How does a small helical protein grip a surface that mixes charges with greasy patches? Here a loop bearing acidic and nonpolar residues lies beside a helix rich in arginine and lysine, and any polar group that a binder buries needs a partner to replace the water it loses.

The target is a rhodanese-like protein from Methanobacteriales, possibly a single domain of it: MSTIKNITPIEALKLMENEDFIILDVRAPWEFAEGHIKNAENLDFTDPDFSENLEKFDKNKKYIVYCKTGRRGGLALKAMKEAGFTEVYNLIGGYVGWNVE

We start from this 63-residue minibinder: PRDEVRALLRALLAKNGFDDAVFFDRLIYLIEEGFSYREILARYRHNPRRRKVVAEFIRARLQ

Predicted complex (target, then binder):
């Protein structure tokens, strides 16, 4: 049984408060270097080796993925579902929405 | 126009033996976000099999 869906920043904060999640930043390395969600790991969706690198992650762990505004995150969500990941949430509004007051 | 680009890319992936939805989705994303063909091709400099398909796609688009 898998959970693959989009979540809001409030929902993400609630999930992280009570559970251990891997936060996966699918933006470019330069975007990550300029600022990212605390404890996020960077895995660039536009890297040709994205799928190969994704296979190094534990598919049974829990994931929150995000990009700048949500588009790359949604594509990553689809890729992770097809690769057999079981619990993945895409952050609605991405990093931009995360930083809004 | 968007359907034509997607159809061409699907045809080229199939012709070259690719069954790779992530590769398709990534290329469509890069094209629609306005990356230049040079930028897109450069991303595949160390992946010759995929680079061949990208180059073929670009050549077909320039005709």

Every structure and binding effect we discuss is inferred by computation, and none is observed. Each mutant is built on and compared with the best design so far, the reference. At first that is the starting design, which has no reliable predicted position on the target.

## Mutant 1

With D25E, R26W and Y29F in its second helix, the minibinder is a poorer predicted binder. Neither version docks convincingly, so we have no contacts to explain why.

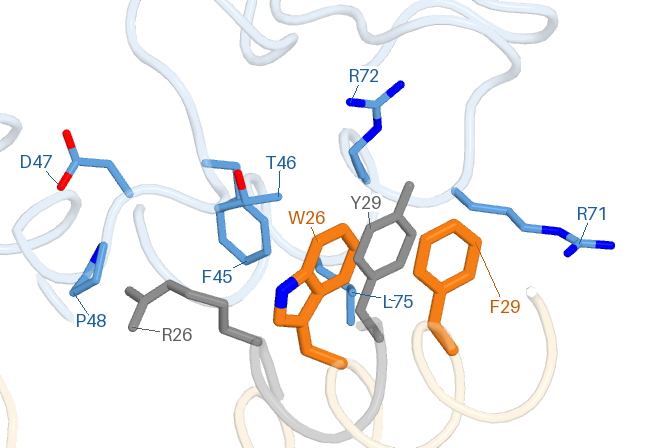
R26W and Y29F near target Phe45, Thr46 and Arg72, with old side chains in gray, new ones in orange and target residues in blue. Only one of the repeated predictions is pictured each time, with dashes for its possible hydrogen bonds; only those that persist from model to model count as bonds in the text.

## Mutant 2

E32R, R43A and Y44R give a poorer predicted binder. They rearrange charge across the second and third helices, but the placement remains uncertain and no single edit can be blamed.

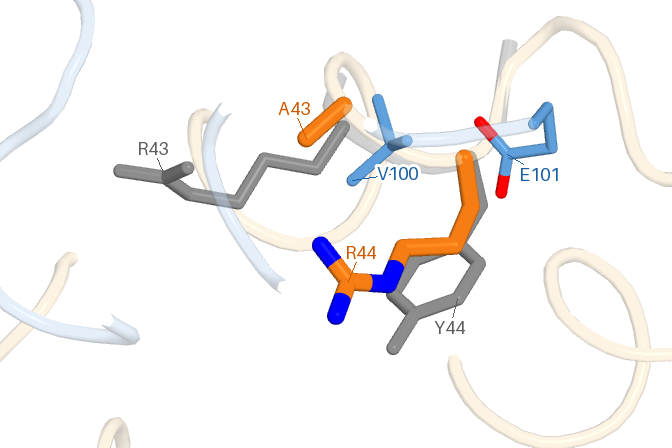
R43A and Y44R with target Val100 and Glu101, the old binder overlaid on the new pose.

## Mutant 3

Pairing A21L with R43L yields a poorer predicted binder. Adding leucines to the second and third helices does not settle it on the target.

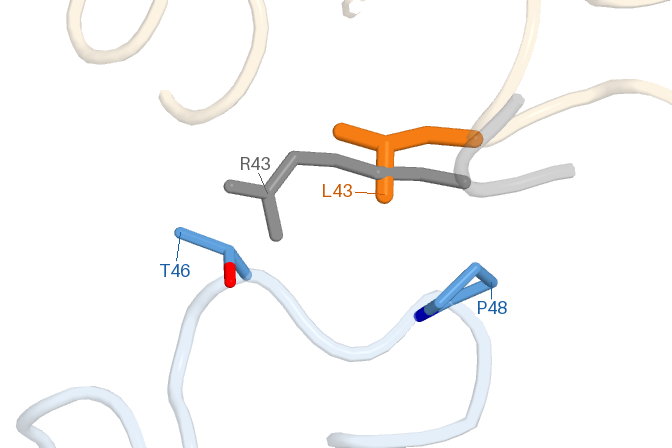
R43L beside target Thr46 and Pro48.

## Mutant 4

Y29V alone makes a poorer predicted binder. Valine gives up the ring and hydroxyl and suits a helix less well, though without a dependable pose we cannot say which matters.

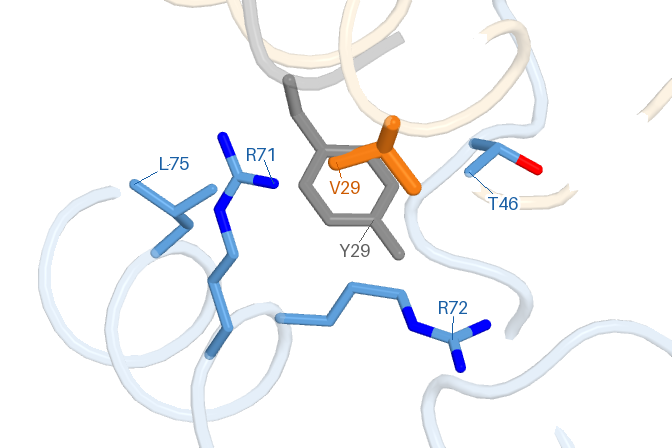
Y29V with target Thr46, Arg71, Arg72 and Leu75.

## Mutant 5

Combine I28Y, Y29F and R43I, and the result is a poorer predicted binder. These changes to the second and third helices leave no trustworthy interface to interpret.

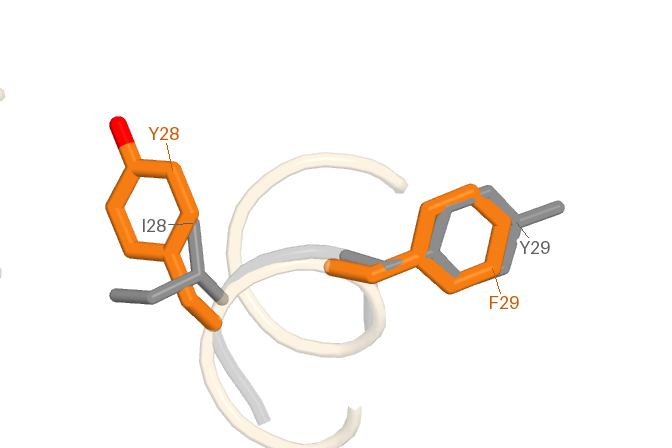
Y29F and I28Y, the old binder overlaid on the new pose, with no target residue near enough to draw.

## Mutant 6

The R43E mutant is a poorer predicted binder. Reversing this charge in the third helix may be unfavorable, but the docking is too doubtful to show a cause.

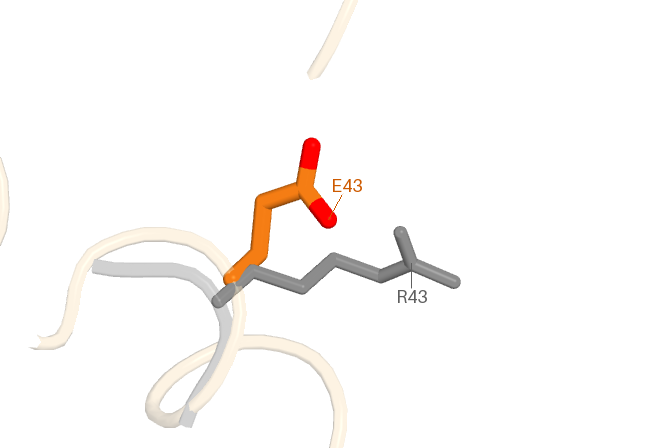
R43E, the old binder overlaid on the new pose, with no target residue in drawing range.

## Mutant 7

E32P produces a poorer predicted binder, still without a settled pose. Proline removes a negative charge and cannot donate a backbone hydrogen bond, so it may disturb the second helix.

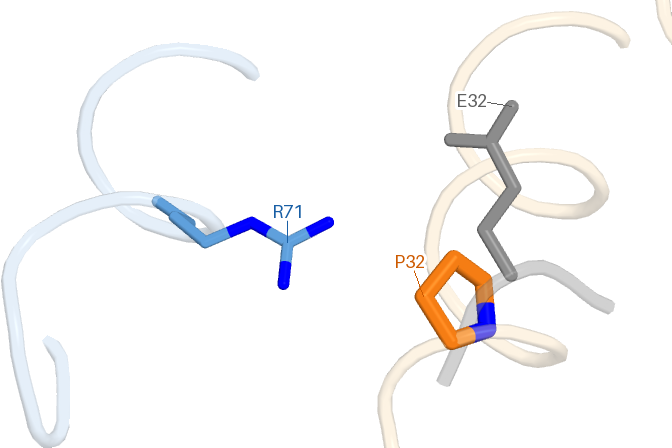
E32P next to target Arg71.

## Mutant 8

With R50Q, we get a far better predicted binder, and it becomes the reference. A credible pose now appears, in which Gln50, in the fourth helix, hydrogen-bonds to the backbone of target Pro48. The binder's second helix lies across the site, with Arg43 reaching target Thr46 from the third. Perhaps the shorter, neutral amide fits beside the loop more easily than arginine's bulky tip.

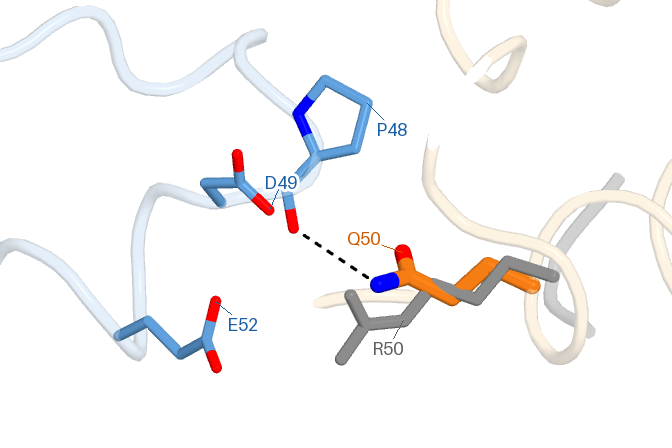
R50Q with target Pro48, Asp49 and Glu52.

## Mutant 9

Y29L, I31V and R43A together make a far poorer predicted binder, and the pose dissolves. In the reference, Tyr29 rests against target Thr46, Arg71, Arg72 and Leu75 and hydrogen-bonds to Arg72, while binder Arg43 hydrogen-bonds to Thr46. Neither leucine nor alanine has a side chain that can form such bonds. Binder Ile31 has no lasting contact, so the other edits are the likelier causes.

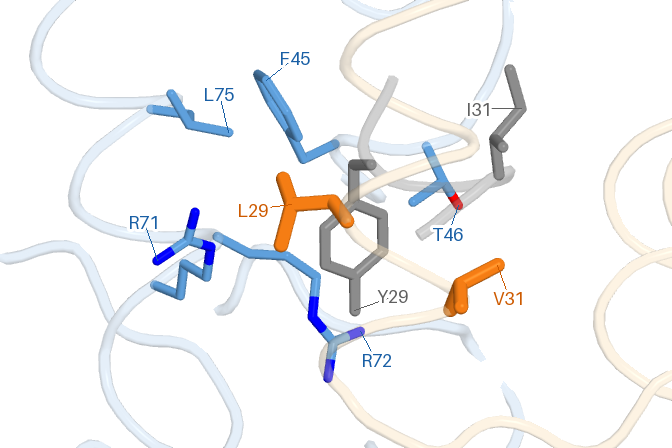
Y29L and I31V with target Thr46, Arg71, Arg72 and Leu75.

## Mutant 10

The pair D25E and L30M gives a far poorer predicted binder, with no reliable placement. In the reference, Asp25 touches target Leu75 and forms a salt bridge with Lys78, and binder Leu30 sits against target Thr46. The edits preserve charge and greasiness, which suggests that length or shape matters at one or both positions.

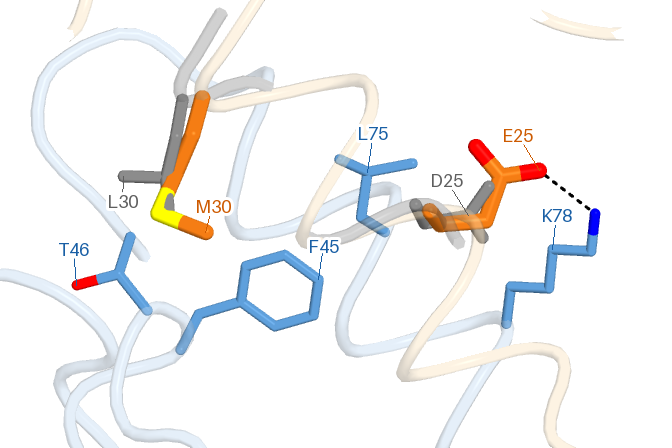
D25E and L30M with target Thr46, Leu75 and Lys78.

## Mutant 11

R26Q with R43K is a better predicted binder, and we carry both forward. Arg26 hydrogen-bonds to the backbone of target Phe45 and Asp47 and lies along the loop from Phe45 to Pro48. Gln26 keeps those bonds, but its packing narrows to Phe45. Lys43 retains the hydrogen bond to target Thr46.

Meanwhile, binder Val22 leaves target Phe45, and Gln50 loses its bond to target Pro48, so that bond appears dispensable. Smaller side chains may satisfy the loop with less crowding, though we cannot divide the credit.

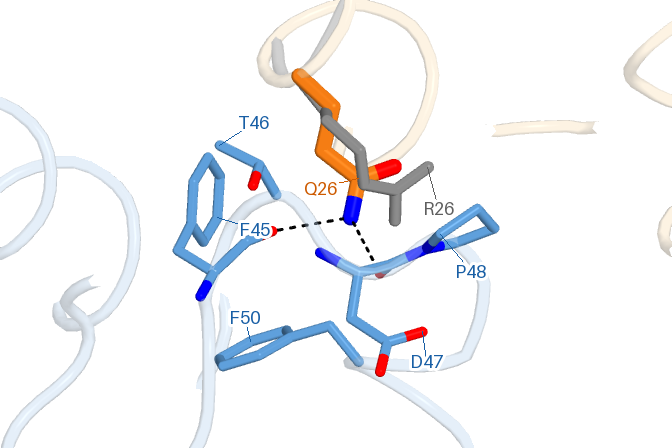
R26Q along target Phe45, Thr46, Asp47 and Pro48.

## Mutant 12

D3E leaves us with an equally good predicted binder, and the reference stays. Neither acid makes steady contact with the target from this spot in the first helix.

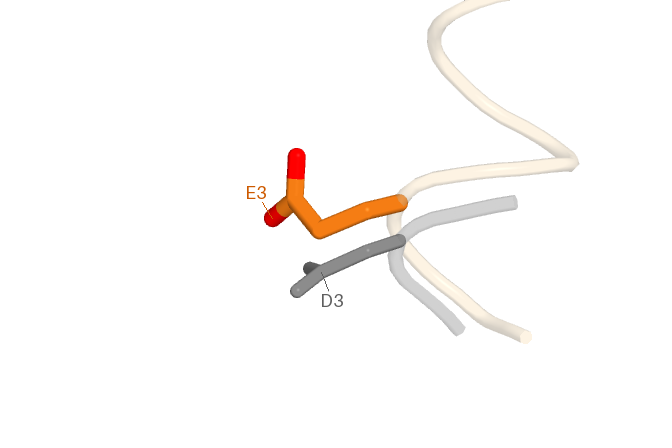
D3E, with no target residue close enough to draw.

## Mutant 13

Adding N47Y, V53I and R61M gives a better predicted binder, our new reference. In a binder loop, Asn47 touches target Pro48 and hydrogen-bonds to Asp49. Tyr47 keeps both interactions and also lies against Asp49, although binder Val22 loses contact with target Ala79.

The broader ring is a plausible source of the gain. Positions 53 and 61, in the fourth helix, stay off the target, but they could help through the fold.

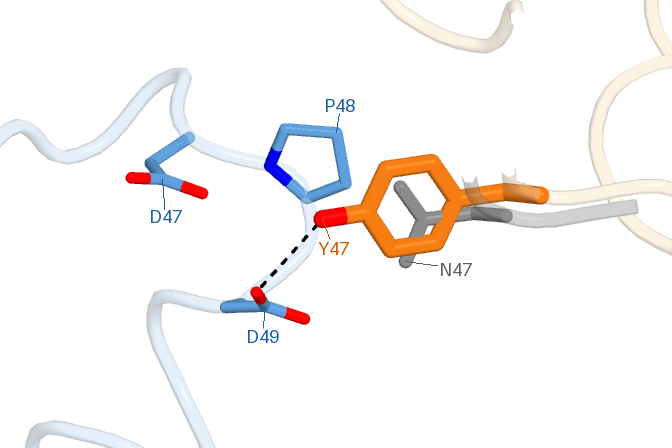
N47Y with target Asp47, Pro48 and Asp49.

## Mutant 14

I28L plus E33L is a far poorer predicted binder. Glu33 forms a salt bridge with target Arg71, which Leu33 merely grazes, and position 28 loses its own faint touch on that arginine. Binder Arg6 moves away from Arg71, but easing that repulsion evidently does not compensate. The lost salt bridge is the likeliest explanation, though it is not tested alone.

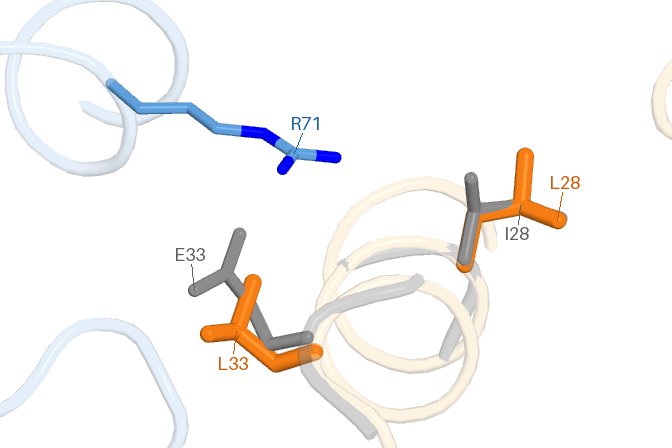
E33L and I28L beside target Arg71.

## Mutant 15

From D25F and Y47F comes a far poorer predicted binder. Phe25 spreads over target Leu75, Lys78, Ala79 and Glu82, but gives up the salt bridge to Lys78. Phe47 still covers target Pro48 and Asp49, without the hydrogen bond.

The rest of the interface shifts too. Binder Arg10 forms a salt bridge with target Glu82, binder Ala21 touches that same residue, and binder Arg6 trades one like-charged target neighbor, Arg71, for another, Lys78. Binder Tyr29 loses its bond to target Arg72, and Leu30 leaves target Thr46. Extra nonpolar contact seems a poor exchange for well-placed polar partners.

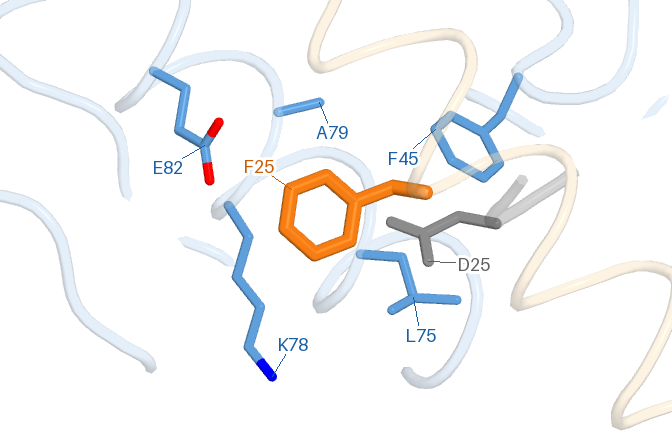
D25F with target Leu75, Lys78, Ala79 and Glu82.

## Mutant 16

Q50K is neither a better nor a poorer predicted binder, so we keep glutamine. Gln50 has no steady contact in this reference, while Lys50 hydrogen-bonds to the backbone of target Pro48. That bond seems to add little, and a positive charge is tolerated here, so charge alone may not explain the effect of R50Q.

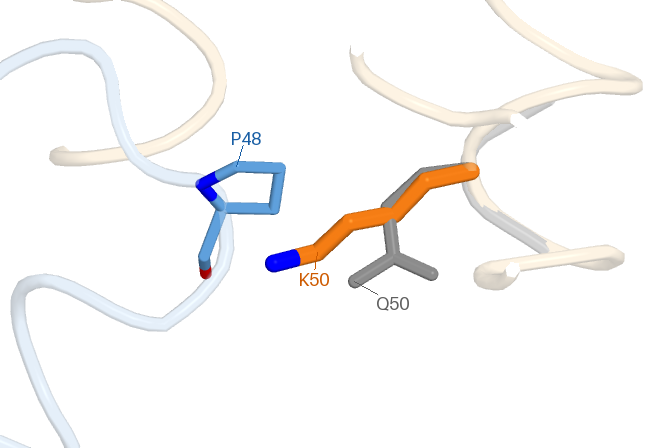
Q50K beside target Pro48.

## What this target wants

The best design carries R26Q, R43K, N47Y, R50Q, V53I and R61M. It is a far better predicted binder than the start, with a confidently modelled interface.

Its sequence is: PRDEVRALLRALLAKNGFDDAVFFDQLIYLIEEGFSYREILAKYRHYPRQRKIVAEFIRAMLQ

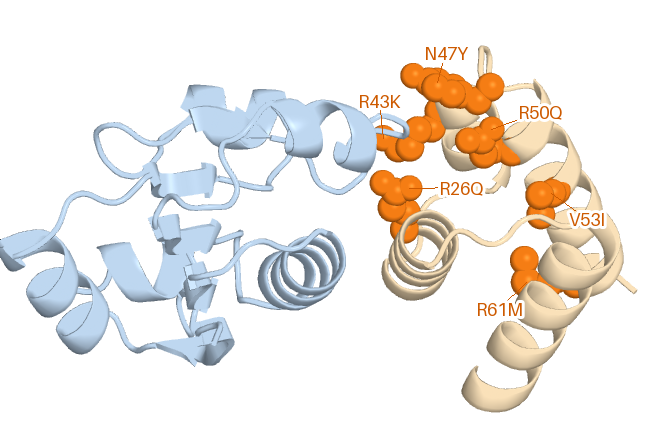
The final complex, with the target in pale blue, the binder in pale orange and side chains that differ from the start as orange spheres.

Facing the target's basic helix, the predictions favor acids: a short Asp25 for Lys78, and Glu32 and Glu33 for Arg71. At the center they favor Tyr29, whose ring bridges the target's loop and helix and which hydrogen-bonds to Arg72, with Leu30 alongside on target Thr46.

Along the target's loop, they favor hydrogen-bonding side chains: Gln26 for the backbone of Phe45 and Asp47, Lys43 for Thr46, and Tyr47 for Asp49. Binder Tyr44 and Tyr47 cover target Pro48, and at binder position 50 glutamine or lysine is preferable to arginine.

The predictions argue against trading these polar partners for purely greasy groups, shrinking Tyr29, putting proline in the second helix, or assuming that a conservative swap at the interface is harmless. Since most edits come in groups, the overall pattern is firmer than the case for any one residue.